The surface covered by this antibody Fv lay mostly near the N terminus of a pentapeptide repeat-containing protein from Burkholderia, where loops and a short strand mixed hydrophobic and charged side chains. Every structure and binding outcome here was computed, not measured.

Target: MEGADLSRLDLRGVRFERGALAEASFVGATLAQTAWIRCRARQTSFASADLEDARFQSCDLHDTNRRRSKLGSWCFDECHQNR

Starting Fv: VH: DVQLQESGPSLVKPSQTLSLTCSVTGDPIKIVVWSWIRKFPGNRLEYMGYVFFTGETNYNPSLKSRISITRDTSKNQYYLDLNSVTTEDTATYYCANYLGEYWGQGTLVTVSA VL: DIVLTQSPATLSVTPGNSVSLSCRASQSVKKLLHWYQQKSHESPRLLIKFASELASGIPSRFSGSGSGTDFTLSINSVETEDFGMYFCQQTDDGVGTFGGGTKLEIK

Predicted structure:
Amino acid sequence: MEGADLSRLDLRGVRFERGALAEASFVGATLAQTAWIRCRARQTSFASADLEDARFQSCDLHDTNRRRSKLGSWCFDECHQNR
Amino acid sequence: DVQLQESGPSLVKPSQTLSLTCSVTGDPIKIVVWSWIRKFPGNRLEYMGYVFFTGETNYNPSLKSRISITRDTSKNQYYLDLNSVTTEDTATYYCANYLGEYWGQGTLVTVSA
Amino acid sequence: DIVLTQSPATLSVTPGNSVSLSCRASQSVKKLLHWYQQKSHESPRLLIKFASELASGIPSRFSGSGSGTDFTLSINSVETEDFGMYFCQQTDDGVGTFGGGTKLEIK
């Protein structure tokens, strides 16, 4: 699995369905109001990303890096994650 | 900078499959979400769908049974296949990125017997 | 389905005057509403993203406002190069939808 570099991109409102995003980098990305549905995002970095009002449904979010991100009102439904 | 160019036939017969290619040059690594949009006679725009750079797709529900959007990242090309076309599919077809920051110049496809 | 209604369908203006174009959504789309210009024989061009943010390279005489269901594109001191079609698009429900357009023409 190769980690994609999507850092600092403006992807607001994008709907990610069934995304294979393990080990991807969204460092500093603008991801407000995105929807993530059945994505596999294990070990993905969201460091410093703007995730305000982002929604995650049925995603694998284990070992994600969320340091200094704007998490706001995260909405998780049936996701797998650790602290 | 990124440049997009549509290519494919300009005339397709009813019931056939419309197949178009979008070729991406310049700096394609910046393009994460690839879209197809069409403009009908009468200036109506329809967002047809998109493919994510990892291959996942999201289609307009009105087209879901007939549309396929795919990509070949080794060629920096993205493809539209629209099955079972009718004269109502006559339109100018555009490829574009996520929010239309970059557009191809468009290609008119006429569906006619 | 989210329906976007643009009004007026046609707007005639003398260059130098200011205009406002309306886009109304059948349900809230928050700020996920974008504006495009399309001139004859050209591809669409992004003007405003996320209701109010000016796209790169777009003159400051263009501005956008609104949230929820009511959105406005304003053009201050219309120039001859501004005539053409204007479309709104929402992206709140996946691939999104476009409005029917407003034609801006010379009076």

H: and L: mark the heavy and light chains, numbered sequentially, and unprefixed residues are the target's. Each step was compared with the parent sequence, the best design up to that point.

Step 1 combined H:F52W, H:F53P and L:L32I. In CDR-H2, H:F52 had rested on F16 and L21, and H:F53 on A4, L6 and L21, while L:L32 in CDR-L1 met G13 and Q33. Of the two designs, the parent was the better predicted binder. The variant had no reliable pose; tryptophan's bulk or proline's rigidity may have distorted CDR-H2.

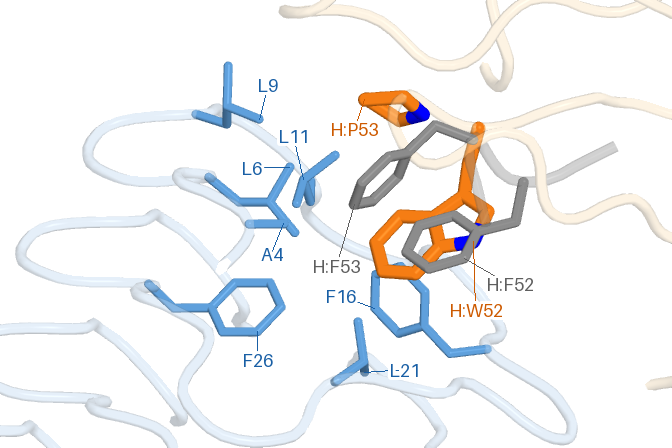
H:F52W and H:F53P near L6, F16 and L21, with old side chains gray, new ones orange and target residues blue. In every panel, a dashed line is a polar contact in that particular model; the description keeps to bonds found in a majority of the models.

Step 2 made H:V32A, H:F53Q and L:E53N. H:V32 in CDR-H1 had touched L6 and L11, H:F53 its hydrophobic patch, and L:E53 in CDR-L2 had paired with R12 while lying near the like-charged D10. Following these swaps, predicted binding was weaker. No dependable pose emerged, plausibly because hydrophobic surface and a salt bridge went together.

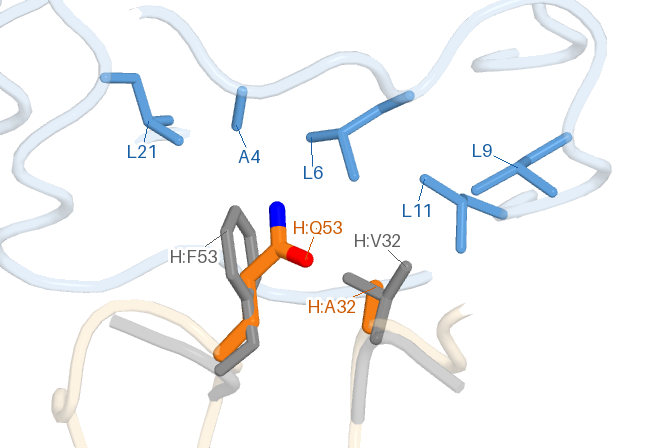
H:F53Q and H:V32A laid onto the parent's pose, near L6, L11 and L21.

Step 3 paired H:Y98T with L:G94W. H:Y98 in CDR-H3 had lain against V14, and L:G94 in CDR-L3 had grazed R15. The swaps appeared to compromise modelled binding. The pose was uncertain; threonine may have been too short, or tryptophan too large.

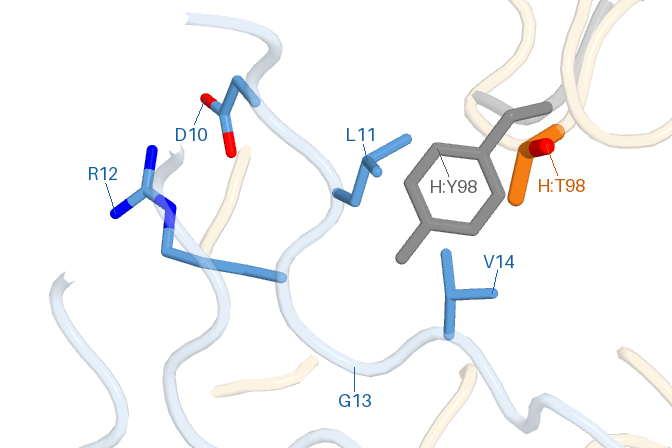
H:Y98T beside R12, G13 and V14.

Step 4 introduced H:E56S in CDR-H2 and L:F50N in CDR-L2, where the old residues had leaned on R18 and R12, respectively. This variant was predicted to stick worse than the parent. Its placement was unresolved, perhaps because small polar groups offered the arginines little surface.

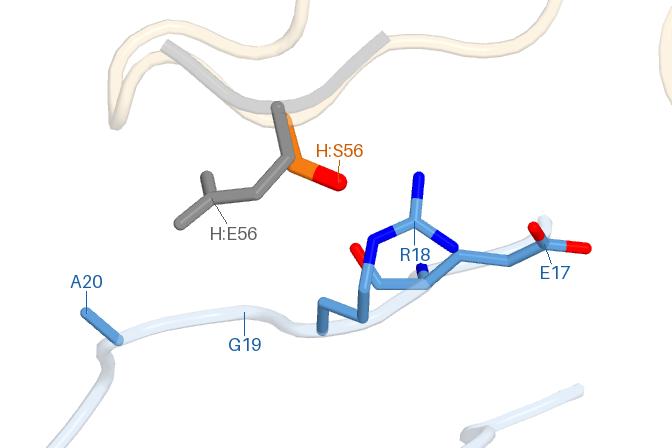
H:E56S laid onto the parent's pose, near E17, R18 and G19.

Step 5 tried H:N58Y and L:L32F. H:N58 in CDR-H2 had brushed R15 and E17, and L:L32 had sat against G13 and Q33. Predicted recognition of the target was poorer. Either new ring might have crowded the interface, but no trustworthy pose was available to show it.

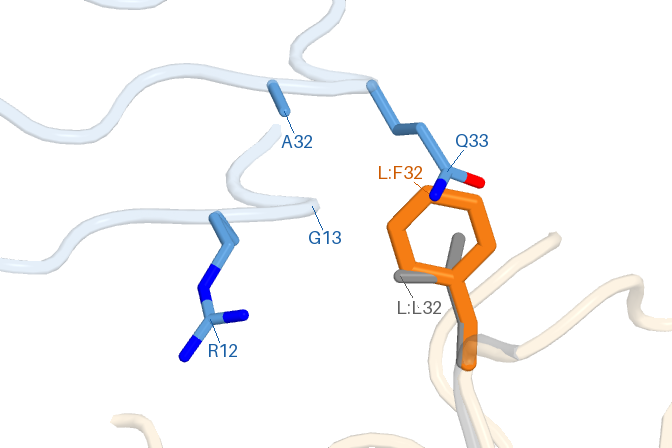
L:L32F laid onto the parent's pose, near G13 and Q33.

Step 6 made H:Y98R and L:F50L, replacing the rings against V14 and R12. The parent was again the better computed binder. The variant found no firm pose, and a positive charge beside V14 and near R12 may have suited that spot poorly.

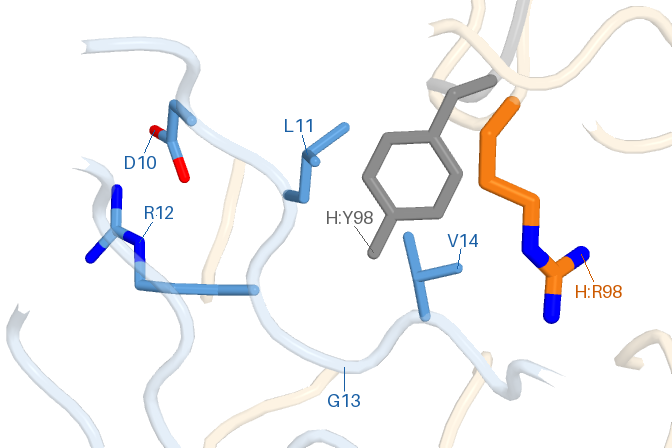
H:Y98R laid onto the parent's pose, near R12 and V14.

Step 7 combined H:K30N, at a CDR-H1 residue that had just reached L9, with L:L32G, at the leucine against G13 and Q33. Predicted binding weakened. The pose was unreliable, possibly because glycine left a gap where leucine had packed.

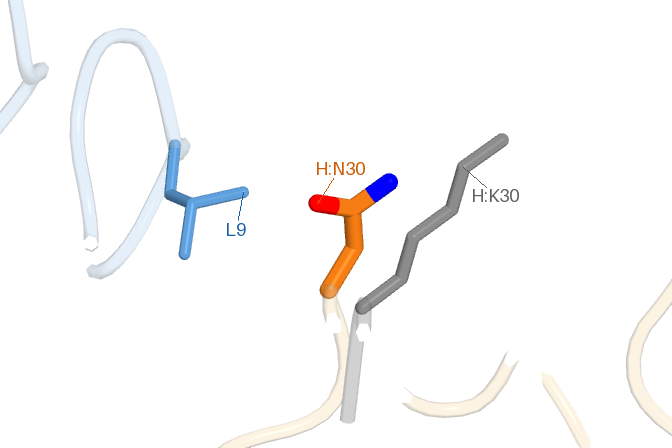
H:K30N near L9.

Step 8 tried H:F52L and H:Y98F, at the contacts with F16 and L21 and with V14, respectively. The pair appeared roughly neutral in the prediction and was not kept. H:L52 held F16 but not L21, and H:F98 covered G13 and V14. H:V32 gained L9 while L:L32 lost G13. Both swaps preserved hydrophobic character, and the tyrosine hydroxyl seemed dispensable here.

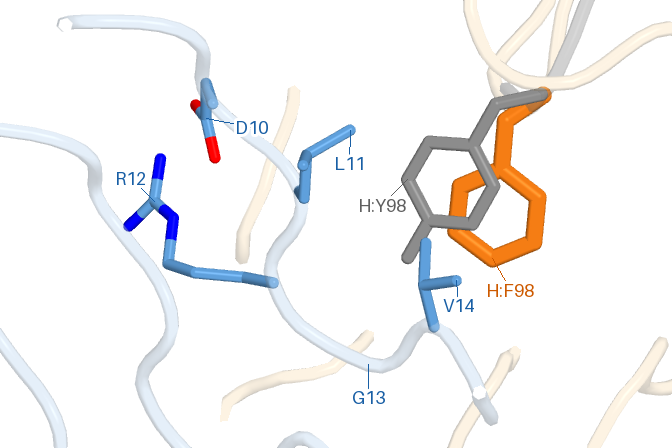
H:Y98F beside G13 and V14.

Step 9 made H:E56K and H:Y98W, whose old side chains had met R18 and V14. The variant was expected to bind less well than the parent. It had no credible pose; lysine may have repelled R18, or tryptophan overfilled the tyrosine's space.

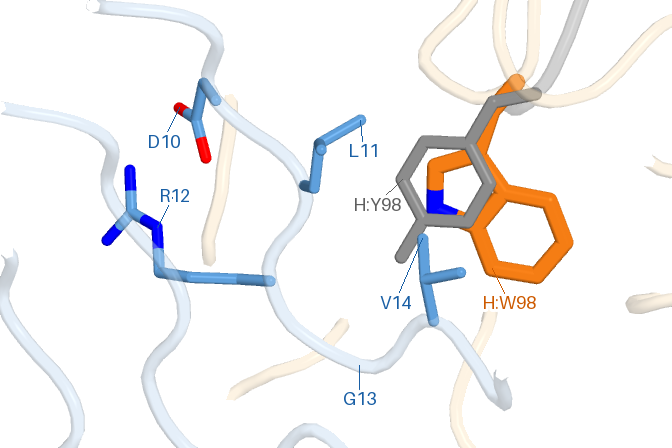
H:Y98W beside R12, G13 and V14.

Step 10 paired H:E56I with L:T91H in CDR-L3. The glutamate had rested on R18, and the threonine had skimmed G13. Predicted recognition was better, and this variant became the parent. H:I56 lay against F16, E17 and G19, while L:H91 still only skimmed G13. H:V32 gained L9, L:K30 gained Q33, and H:F52 traded L21 for L6; H:F53 lost A4, and L:K49 its salt bridge to D10. Hydrophobic packing along the strand was a likely contributor, though neither swap was tested alone.

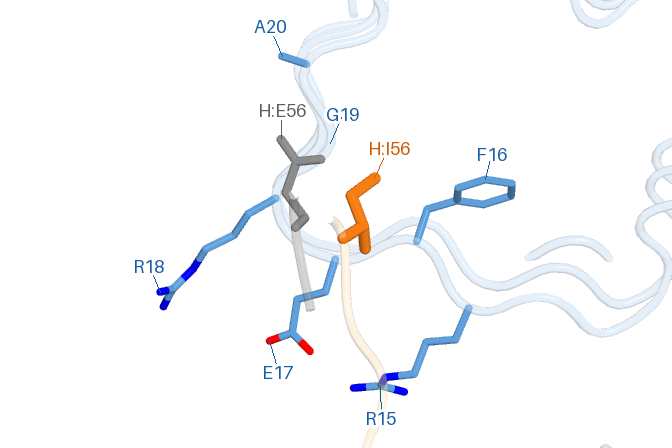
H:E56I beside F16, E17, R18 and G19.

Step 11 introduced H:V33I in CDR-H1 and L:K31T in CDR-L1. The valine had lightly touched L11 and V14, and the lysine Q33. Neither design was clearly the better predicted binder, so the parent stayed. H:I33 and H:F52 now pressed on V14, and L:T31 hydrogen-bonded to Q33. These gains were perhaps offset as H:F52 left L6, H:I56 left F16, and H:Y98 lost a hydrogen bond to the R12 backbone.

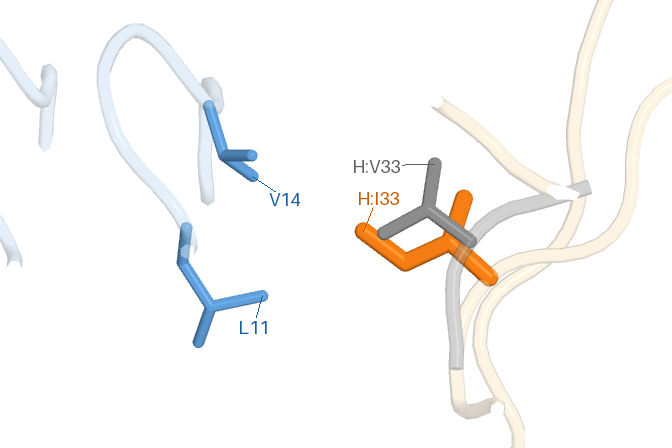
H:V33I near L11 and V14.

Step 12 made H:K30G, H:F52I and L:K30G. H:K30 had grazed L9, H:F52 had covered L6 and F16, and L:K30 had met Q33 and formed a salt bridge with D53. Following these swaps, predicted binding was stronger, and all were kept. H:I52 sat on V14 and F16, and the glycines made only faint contact. The backbones of L:V29 and L:K31 gained hydrogen bonds to Q33, suggesting that CDR-L1 had settled into a better fit despite losing the salt bridge.

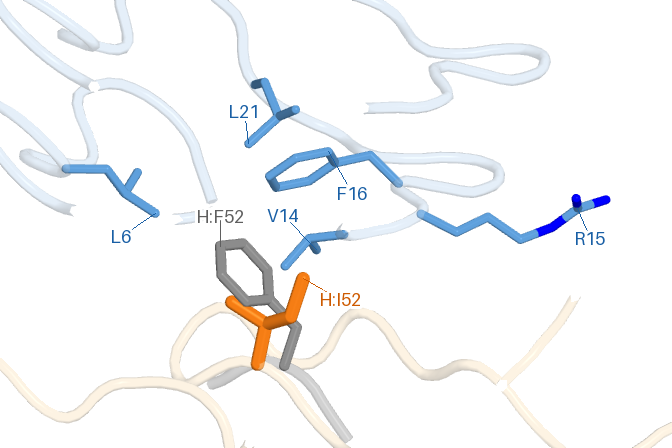
H:F52I near L6, V14 and F16.

Step 13 tried H:N58D and L:F50Y, at residues then lying against R15 and R12. The pair appeared to compromise computed binding. Both contacts survived and L:Y50 also reached D10, but the L:K31 backbone bond to Q33 disappeared. That loss may have mattered more than placing an acid beside R15.

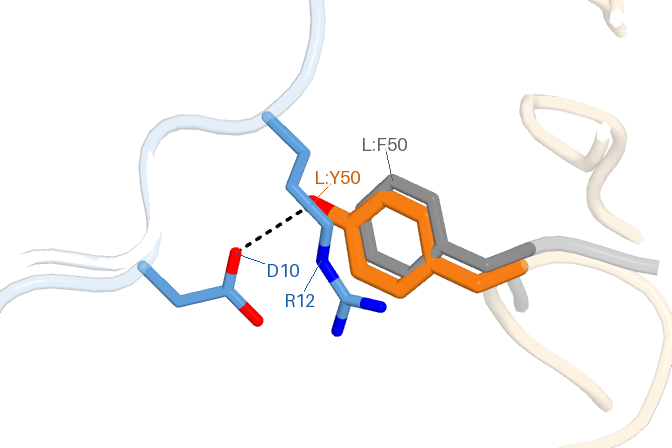
L:F50Y beside D10 and R12.

Step 14 combined H:V33I with H:F53L. The valine had only brushed L11, and the phenylalanine had rested on L6. The variant was predicted to stick better and replaced the parent. H:I33 reached V14, H:L53 kept L6, and H:V32 also closed on L6. Aliphatic side chains probably nested well here, although the earlier tie involving H:V33I suggested that context mattered.

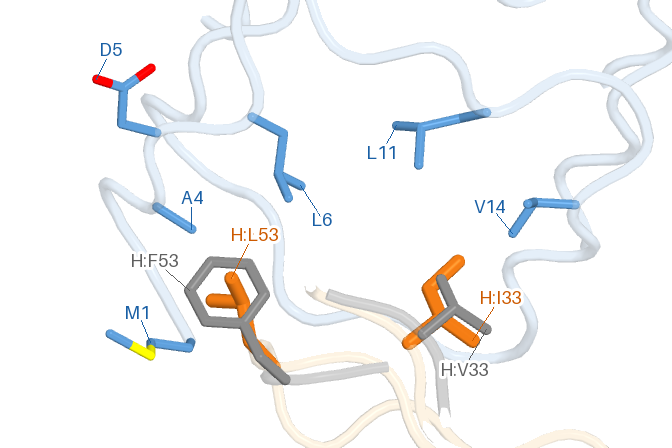
H:F53L and H:V33I near L6, L11 and V14.

Step 15 made L:F50I and L:D93V. L:F50 had lain on R12, whereas L:D93 in CDR-L3 had no lasting contact. Predicted recognition was poorer. L:I50 still touched R12 and L:V93 remained out of contact, but L:K49 now sat close to R12. Like-charge repulsion, or losing a flat ring against arginine, could have been the cost.

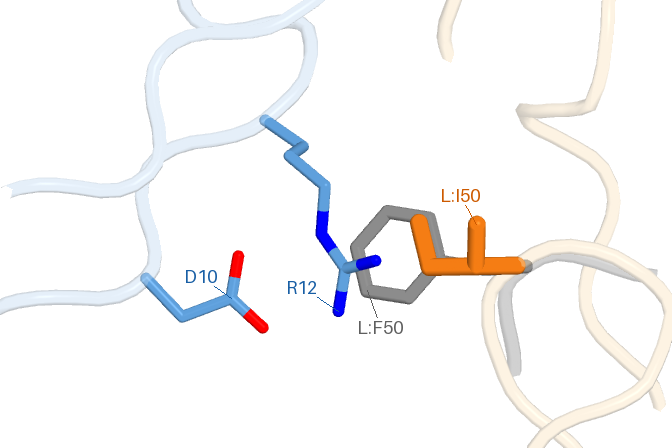
L:F50I beside D10 and R12.

Step 16 paired H:L99I in CDR-H3 with L:V95T in CDR-L3; neither old residue had consistently touched the target. Of the two designs, the variant was the better predicted binder and was kept. The new residues made no lasting contact either, so the contacts did not explain the gain.

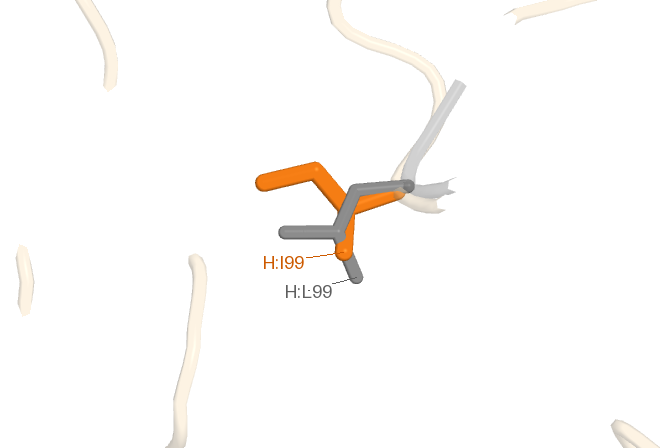
H:L99I, with no target residue close enough to draw.

That variant was the best overall, with a confidently modelled interface and far better predicted binding than the start. It carried H:K30G, H:V33I, H:F52I, H:F53L, H:E56I, H:L99I, L:K30G, L:T91H and L:V95T.

Final Fv: VH: DVQLQESGPSLVKPSQTLSLTCSVTGDPIGIVIWSWIRKFPGNRLEYMGYVILTGITNYNPSLKSRISITRDTSKNQYYLDLNSVTTEDTATYYCANYIGEYWGQGTLVTVSA VL: DIVLTQSPATLSVTPGNSVSLSCRASQSVGKLLHWYQQKSHESPRLLIKFASELASGIPSRFSGSGSGTDFTLSINSVETEDFGMYFCQQHDDGTGTFGGGTKLEIK

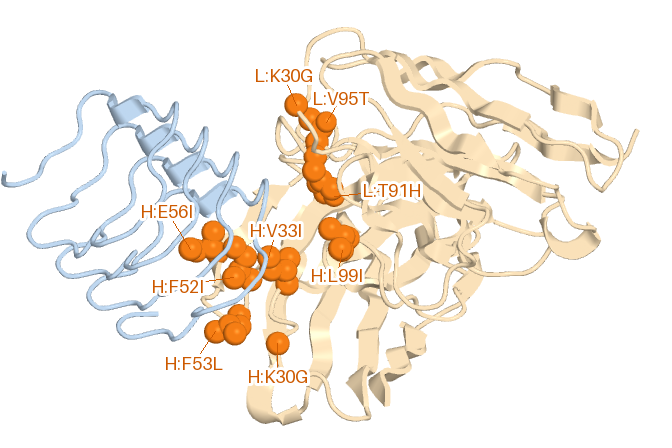
The final complex, with the target pale blue, the binder pale orange and side chains that differ from the start as orange spheres.

For this target, the predictions favored aliphatic side chains over the hydrophobic patch: H:V32 and H:L53 on L6, H:I33 on V14, and H:I52 and H:I56 on F16. Tyrosines lined the adjoining stretch, with H:Y50 hydrogen-bonding to the R15 backbone and H:Y98 to the backbone from R12 to V14. On the light chain, they favored phenylalanine at L:50 and glutamate at L:53 against R12, leucine at L:32, and hydrogen bonds to Q33 from the CDR-L1 backbone and L:D92.

The predictions disfavored variants that replaced L:F50 or L:L32, put threonine, arginine or tryptophan at H:98, used proline or glutamine at H:53, or placed serine or lysine at H:56. Since swaps always came in groups, these were cautions about combinations rather than verdicts on single residues.